Engineer: The target is a cutinase family protein from Mycobacterium avium: SPPPADGANDARDHIAEMVDRCPSTRLVLGGFSQGAAAVSMLAGVPPVGQRIGNFGSAPPLDPGLASKIAAVAVFGNPGNRFNTPLSTTGAFAGRAIDLCSDGDPVCVVGGRDRDAHHVYEDPPYPAQAAGFIAGRV

The starting nanobody, numbered sequentially like the target, is: QVQLVESGGGLVQAEGSLRLSCLVSGDTSMDHTLGWYRQAPGKQREFVARISGEGSTFYADSVRGRFTISKDNSKKTLYLQMGSLQPEDTAVYYCRLPSEDGYWGQGTQVTVSS

Modelled complex:
């Protein structure tokens, strides 16, 4: 897959276009795994601490665009291993839900169950994300 | 190379019970998340239950209290004990090892008559 920075830049361009066409729009962002890393970049949060690796680097959303994001839902967010979950860190703090399954090595320090990274399509995660989003749009 | 083979399906009367088994073979331990899914005719496959490598369980609302997922690590077997069965539980039941590649069994038919 392309690096998360490419995803962040594509999302930024799309958000800007949507807001330009519909200034009163309320947007929801989502991301799984590398997609969560892309959303972290938009929030101004390095997705793997200070390391860049093969993730790349992308600037955060301008504050005007960030204010149009009503809710964020991320799953398997690598930033959790660096104590930077989007629920409490960056531009979306207080309006993001950051879901990490038990044992998922991507988001749990010391996690060893790589299959745990692949259960986010199953309950309870979609309902938790949908419930969180519904309270904010 | 992981293979999953379900067994134990059949025809059962409403309110009855049935125990499904899933033999996990190949190069793996039972320290994985494993799950049961089901698909009724004409419907999308849906989640039934999951057990983590550590033994923690989670159930779909529709089966909580009636079904019990378990595993026997020494026999490399995943189980689903199904109780208080209803016609709505009629489906092909699949076990799954959710990984990037996603391994599925071929399924076992459960038919609940009224």
């Amino acid at each position: 897959s392309p690096p998360p920075a490419d995803g962040a830049n594509d999302a930024r361009d799309h958000i800007a276009e949507m807001v330009d066409r519909c200034p009163s729009t309320r947007l929801v962002l989502g991301g799984f795994s590398q997609g969560a890393a892309a959303v972290s970049m938009l929030a101004g949060v390095p997705p793997v601490g200070q390391r860049i690796g093969n993730f790349g680097s992308a600037p955060p959303l301008d504050p005007g665009l960030a204010s149009k994001i009503a809710a964020v839902a991320v799953f398997g967010n690598p930033g959790n291993r660096f104590n930077t979950p989007l629920s409490t860190t960056g531009a979306f703090a207080g309006r993001a839900i950051d879901l990490c399954s038990d044992g998922d090595p991507v988001c749990v320090v010391g996690g060893r169950d790589r299959d745990a990274h692949h259960v986010y399509e199953d309950p309870p995660y979609p309902a938790q994300a949908a419930g969180f989003i519904a309270g904010r749009v | 190379q992981v293979q999953l083979v379900e067994s134990g399906g059949g025809l059962v009367q409403a309110e009855g019970s049935l125990r499904l088994s899933c033999l996990v073979s190949g190069d793996t331990s039972m320290d994985h998340t494993l799950g049961w899914y089901r698909q009724a005719p004409g419907k999308q496959r849906e989640f039934v239950a999951r057990i983590s490598g550590e033994g923690s369980t989670f159930y779909a609302d529709s089966v909580r209290g009636r079904f019990t997922i378990s595993k026997d690590n020494s026999k490399k077997t995943l189980y689903l004990q199904m109780g208080s069965l209803q016609p709505e539980d009629t489906a092909v039941y699949y076990c799954r090892l959710p990984s990037e590649d996603g391994y599925w069994g071929q399924g076992t038919q459960v038919t609940v008559s009224s």

Analyst: All structures and binding effects here are inferred by computation, not observed.

Engineer: The first step is Leu97 to Met in the binder's CDR3, where leucine only grazes the target's Asp115. What happens?

Analyst: The predicted effect is positive, making this the current lead. Methionine also just grazes Asp115, but the binder's Arg96 gains a salt bridge to the target's Glu121, so the benefit may be indirect.

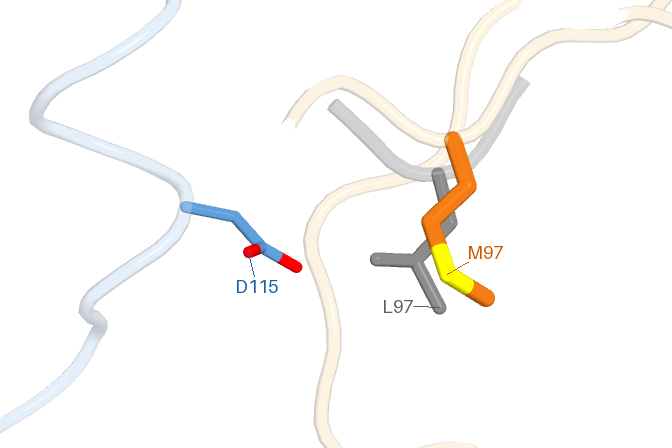
Leu97 to Met near Asp115, with the old side chain gray, the new one orange and target residues blue. In every panel, a dashed line is a polar contact in that particular model; the text follows the consensus of the predictions, so the two can differ.

Engineer: What about Arg50 to Val with Ser99 to Gln? Arg50, in CDR2, lies against the target's Val119 and hydrogen-bonds to its Pro123 backbone. Ser99, in CDR3, brushes the target's Asp115 and His118.

Analyst: The pair has a large negative predicted effect, with no reliable binding arrangement. Valine lacks arginine's reach and hydrogen-bond donors, though either substitution could be responsible.

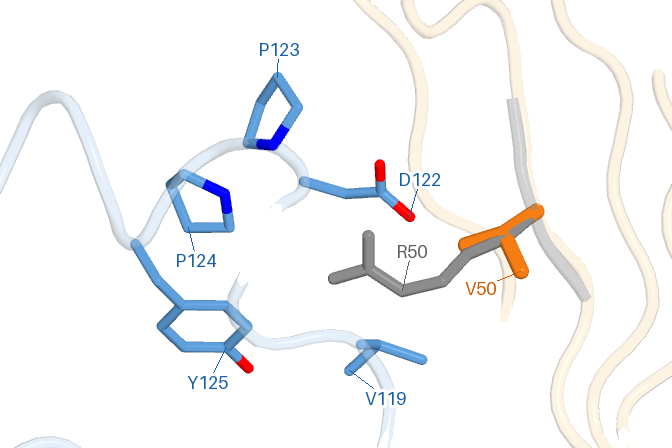
Arg50 to Val, overlaid on the earlier pose, near Val119 and Pro123.

Engineer: And Arg50 to Tyr with Phe58 to Leu? Phe58, also in CDR2, rests on the target's Pro123 and Pro124.

Analyst: Strongly negative in the prediction, and the binder's placement is uncertain. Aromatic faces stack well on proline rings, so leucine may fit poorly, but tyrosine also removes Arg50's charge.

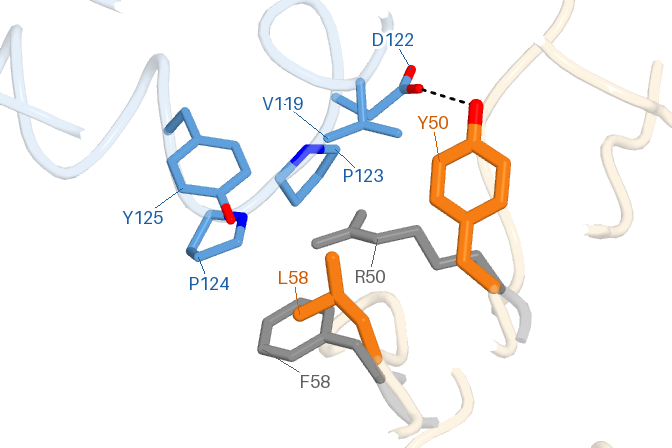
Arg50 to Tyr and Phe58 to Leu near Val119, Pro123 and Pro124.

Engineer: Arg96, in CDR3, has that salt bridge to the target's Glu121. How does Arg96 to Thr fare?

Analyst: The predicted effect is strongly negative, and no dependable pose emerges. Short, neutral threonine cannot replace the charge pairing, which probably matters on this acidic surface.

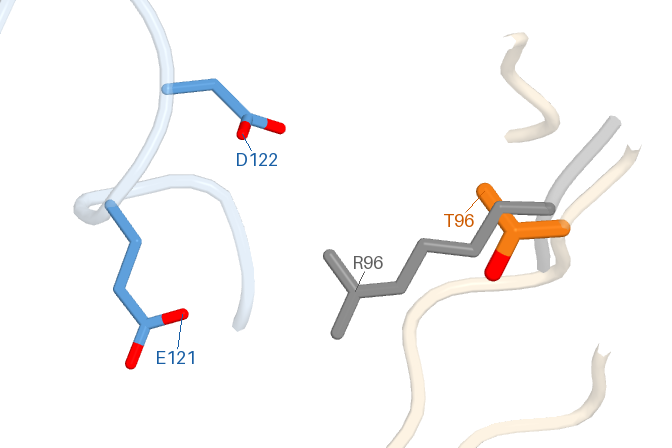
Arg96 to Thr near Glu121 and Asp122.

Engineer: Next come His32 to Gly and Ser52 to Tyr. His32, in CDR1, presses against the target's Asp115 and hydrogen-bonds to it. Ser52, in CDR2, hardly reaches the target's Asp113.

Analyst: Together they have a large positive predicted effect and become the current lead. Gly32 only skims Asp113 and Asp115, while Tyr52 lies against the target's Asp102 and Ala116 and hydrogen-bonds to its Tyr125. The ring plausibly fills space serine left empty, though glycine could also help by letting CDR1 settle differently.

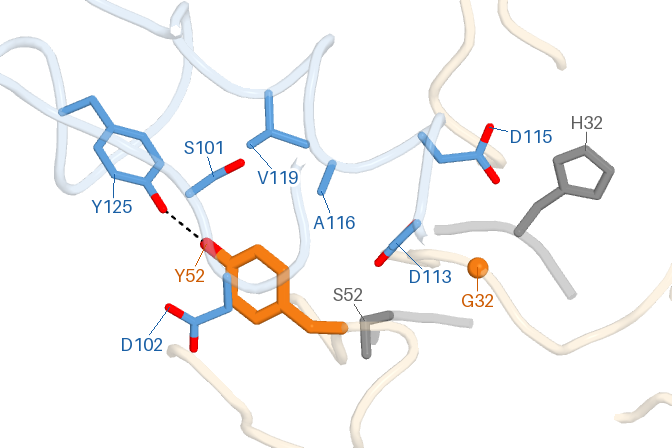
Ser52 to Tyr and His32 to Gly near Asp102, Asp113, Asp115, Ala116 and Tyr125.

Engineer: What of Thr33 to Ile with Phe58 to Leu? Thr33, in CDR1, hydrogen-bonds to the target's Asp113 through side chain and backbone, and rests against Asp115. Phe58 still covers the target's prolines.

Analyst: The binder finds no convincing position, and the predicted effect is strongly negative. Losing either the hydroxyl or the aromatic ring could explain it.

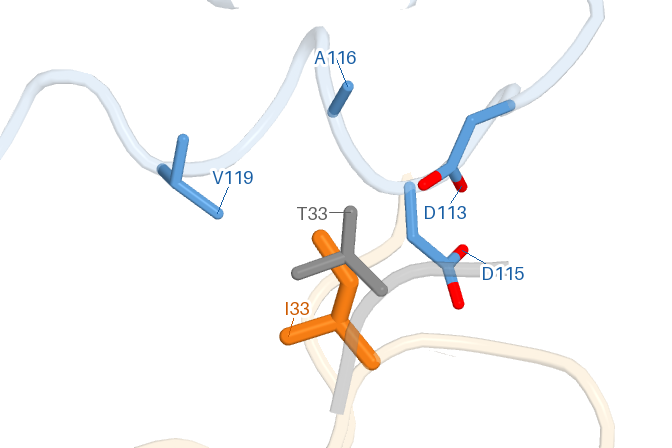
Thr33 to Ile near Asp113, Asp115, Ala116 and Val119.

Engineer: Glu100, in CDR3, just brushes the target's His118. What does Glu100 to Arg do?

Analyst: Its predicted effect is neutral, so the current lead stands. Arginine touches His118 just as lightly, suggesting this position is too peripheral for charge to matter much.

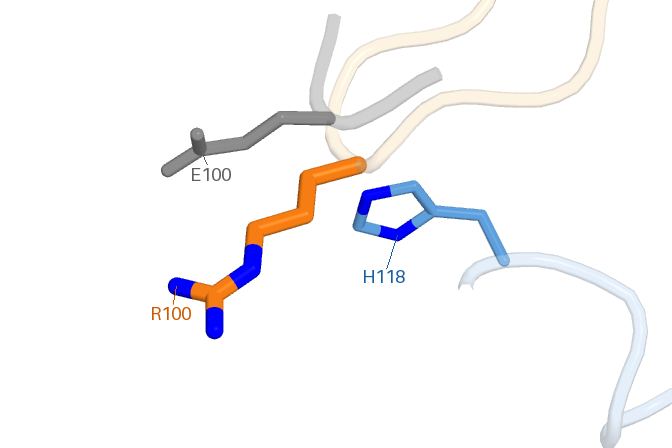
Glu100 to Arg near His118.

Engineer: And Ser99 to Asp, where serine lightly touches the target's Asp115 and His118?

Analyst: That has a large negative predicted effect. Aspartate keeps no stable contact with the target, possibly because Asp115 repels it.

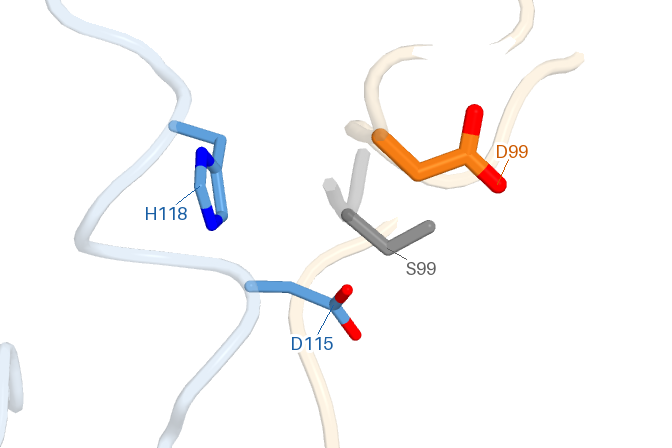
Ser99 to Asp near Asp115 and His118.

Engineer: Consider Tyr52 to Asn with Ser99 to Arg. Tyr52 engages the target's Asp102, Ala116 and Tyr125, while Ser99 skims Asp115 and His118.

Analyst: The net predicted effect is negligible, and neither is kept. Arg99 lies against Asp115, forming a salt bridge and a backbone hydrogen bond, and Thr33's backbone bonds to Asp115 too. Asn52, however, only grazes Asp102 and Asp113. The binder's Arg50 also loses its packing on Val119, and its Ser56 a hydrogen bond to Asp102. Gains and losses may cancel.

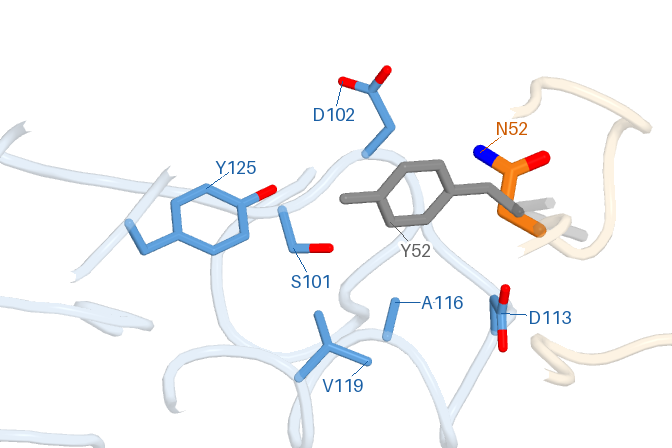
Tyr52 to Asn near Asp102, Asp113, Ala116 and Tyr125.

Engineer: How about Phe58 to Trp with Pro98 to Arg? Phe58 sits on the target's prolines, and Pro98, in CDR3, nestles against the target's Asp115, His118 and Val119.

Analyst: The predicted effect is sharply negative, leaving no trustworthy pose. Both replacements are larger and may crowd the interface, and losing proline may loosen the loop. Their shares cannot be separated.

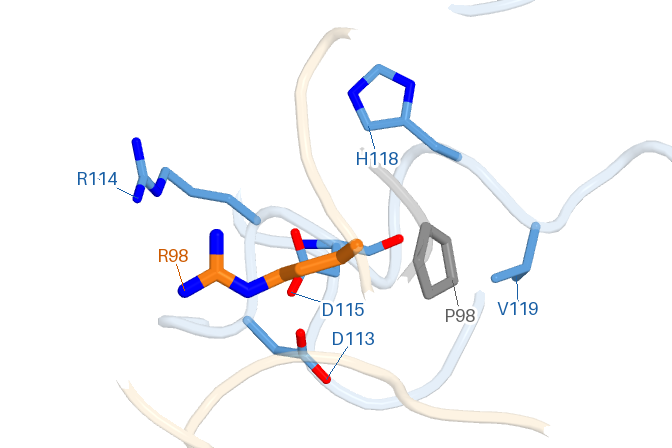
Pro98 to Arg, overlaid on the earlier pose, near Asp115, His118 and Val119.

Engineer: What about Thr33 to Asn alone, given threonine's hydrogen bonding to the target's Asp113?

Analyst: Strongly negative, by prediction, with no well-defined placement. Asparagine can donate hydrogen bonds too, so polarity alone seems insufficient. Threonine's compact, branched shape probably positions its hydroxyl for Asp113.

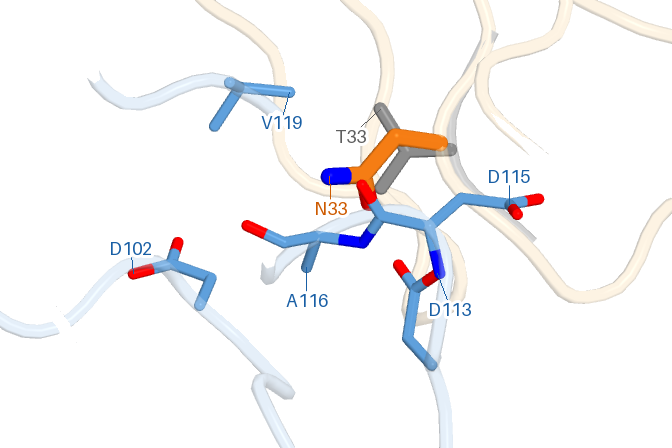
Thr33 to Asn, overlaid on the earlier pose, near Asp113 and Asp115.

Engineer: Now take Gly53 to Ala with Phe58 to Tyr. Gly53, in CDR2, makes a backbone hydrogen bond to the target's Asp113, and Phe58 contacts Pro123 and Pro124.

Analyst: Here the predicted effect is negative. Ala53 keeps the bond and adds packing against Asp113, and Tyr58 still covers both prolines, so the contacts do not explain the decline.

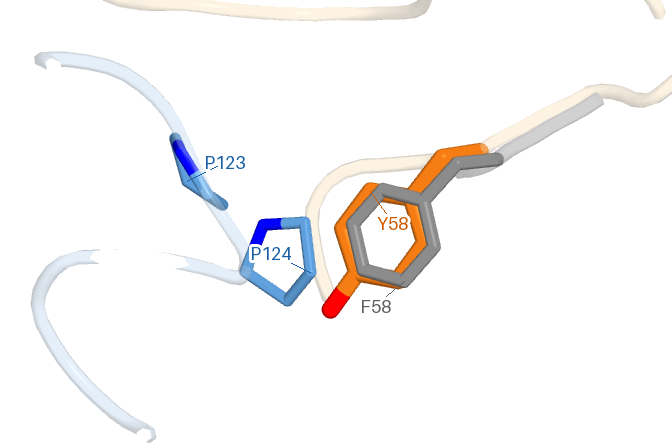
Phe58 to Tyr near Pro123 and Pro124.

Engineer: In CDR2, Glu54 has no lasting target contact, and Ser56 hydrogen-bonds to the target's Asp102. What follows from Glu54 to Tyr with Ser56 to His?

Analyst: Essentially no predicted effect, so the current lead stays. Tyr54 meets the target's Gly103 and hydrogen-bonds to its Arg112 backbone, and Thr33 gains a backbone bond to Asp115. His56 scarcely touches Asp102, which may offset those additions.

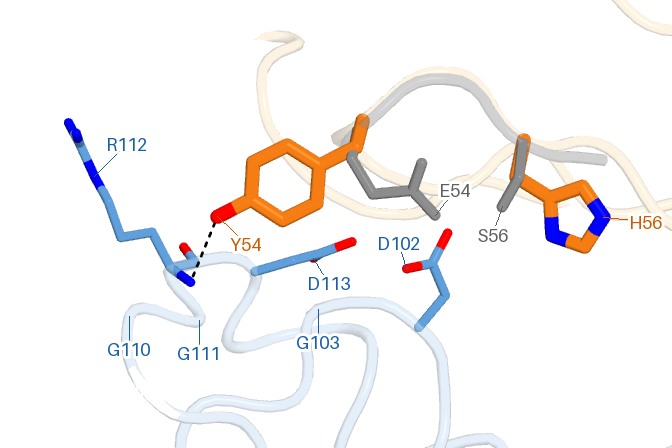
Glu54 to Tyr and Ser56 to His near Asp102, Gly103 and Arg112.

Engineer: And Thr33 to Ile with Tyr52 to Ser? Thr33 bonds to the target's Asp113, while Tyr52 spans Asp102, Ala116 and Tyr125.

Analyst: The predicted effect is large and negative. Ile33 lies against Asp113, Asp115, Ala116 and Val119, with a backbone bond to Asp115, but no longer bonds to Asp113. Ser52 only grazes Asp113. The binder also loses Arg50's packing on Val119, Gly53's bond to Asp113 and Ser56's bond to Asp102. Added nonpolar contact apparently cannot replace this network.

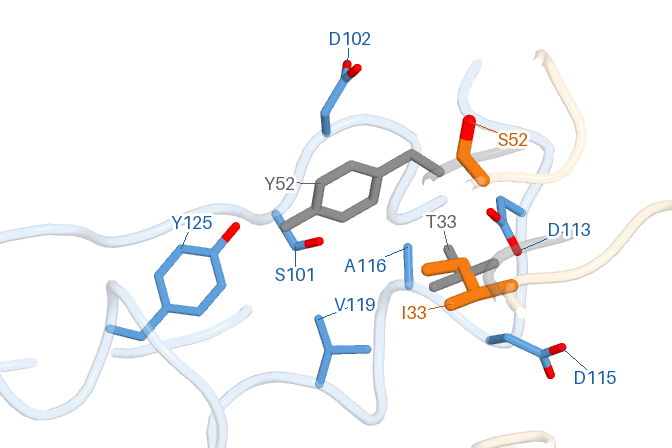
Thr33 to Ile and Tyr52 to Ser near Asp102, Asp113, Asp115 and Tyr125.

Engineer: What does Phe58 to Leu do by itself, replacing the ring over the target's Pro123 and Pro124?

Analyst: Even alone, its predicted effect is strongly negative. Leucine packs against Pro124 but loses Pro123. A new Thr33 backbone bond to Asp115 and an Arg50 salt bridge to the target's Asp122 do not compensate. This substitution could therefore account for the earlier declines that included it.

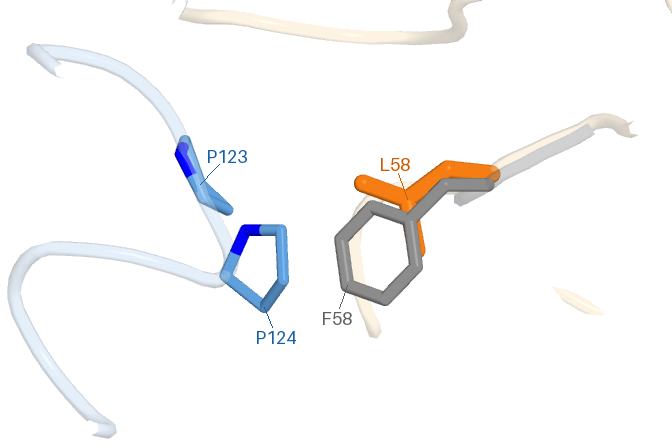
Phe58 to Leu near Pro123 and Pro124.

Engineer: Then Arg50 to Ser with Phe58 to Thr, where the originals together cover the target's Val119, Pro123 and Pro124?

Analyst: A large negative predicted effect, without a credible pose. Such short side chains probably leave that nonpolar patch uncovered.

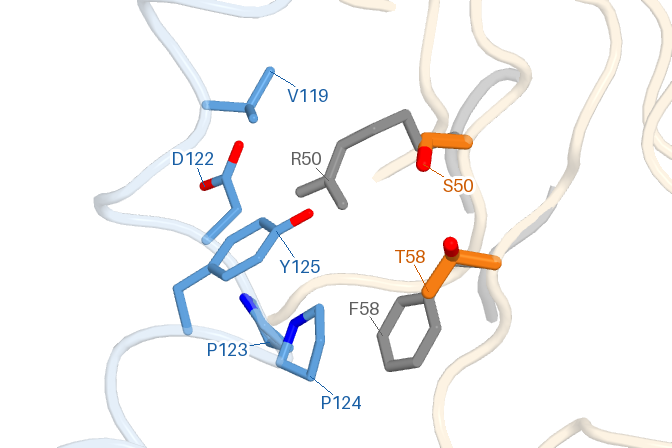
Arg50 to Ser and Phe58 to Thr near Val119, Pro123 and Pro124.

Engineer: How about Glu54 to Gln with Ser56 to Lys? Glu54 still lacks a stable partner, and Ser56 bonds to the target's Asp102.

Analyst: This pair's predicted effect is positive, and it becomes the current lead. Gln54 brushes Asp102 and Lys56 lies against it. No salt bridge appears, but removing a negative charge and adding a positive one beside an aspartate plausibly helps. Neither substitution can be credited alone.

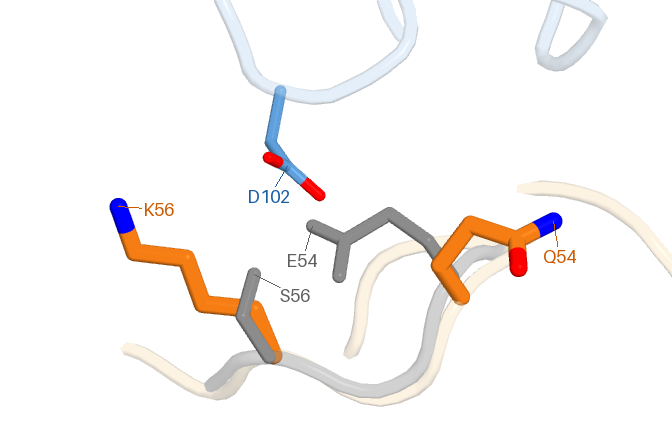
Ser56 to Lys and Glu54 to Gln near Asp102.

Engineer: And Phe58 to Ser, at the ring resting on the target's prolines?

Analyst: The predicted effect is heavily negative. Serine hardly reaches either proline, and the binder's Pro98 loses its packing against Asp115 and His118, although Thr33 gains a backbone bond to Asp115. The ring may help seat the wider interface.

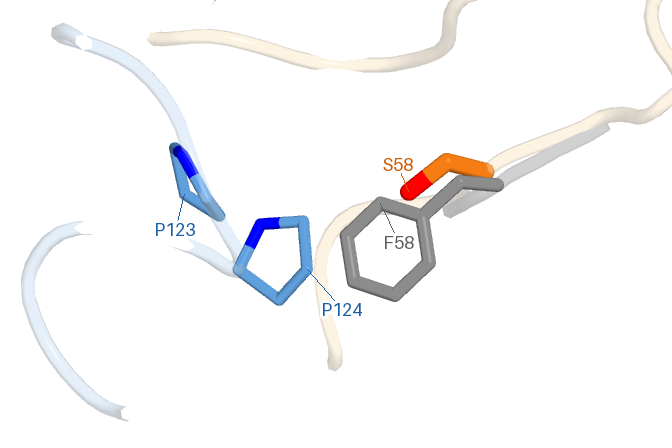
Phe58 to Ser near Pro123 and Pro124.

Engineer: Which design is best overall?

Analyst: The current lead, carrying His32 to Gly, Ser52 to Tyr, Glu54 to Gln, Ser56 to Lys and Leu97 to Met. Its predicted gain over the start is large, and its interface is confidently modelled: QVQLVESGGGLVQAEGSLRLSCLVSGDTSMDGTLGWYRQAPGKQREFVARIYGQGKTFYADSVRGRFTISKDNSKKTLYLQMGSLQPEDTAVYYCRMPSEDGYWGQGTQVTVSS

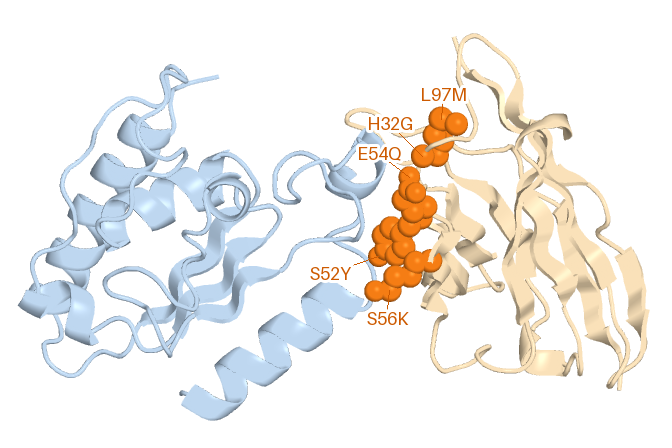
The final complex, with the target pale blue, the binder pale orange and changed side chains as orange spheres.

Engineer: What does this target want from a binder?

Analyst: The predictions favor Phe58's flat ring over the target's Pro123 and Pro124, and Thr33's hydroxyl toward its Asp113. They favor Tyr52 reaching the target's Asp102, Ala116 and Tyr125, alongside Gly32, and neutral Gln54 with positive Lys56 near Asp102, though each is supported as a pair. Arg96 is worth keeping, even though its salt bridge is not evident in the final model.

The binder's long Arg50, compact Pro98 and backbone-bonding Gly53 also carry the interface, but are never changed alone. Its framework residues Tyr37 and Phe47 contact the target's Asp122 and Pro123 and remain untested.

The predictions argue against smaller, nonaromatic side chains at binder position 58, replacing Thr33, and aspartate at 99. Positive charge is no universal fix on this acidic surface: it makes no predicted difference at position 100, and extra contacts need not help when existing ones are lost.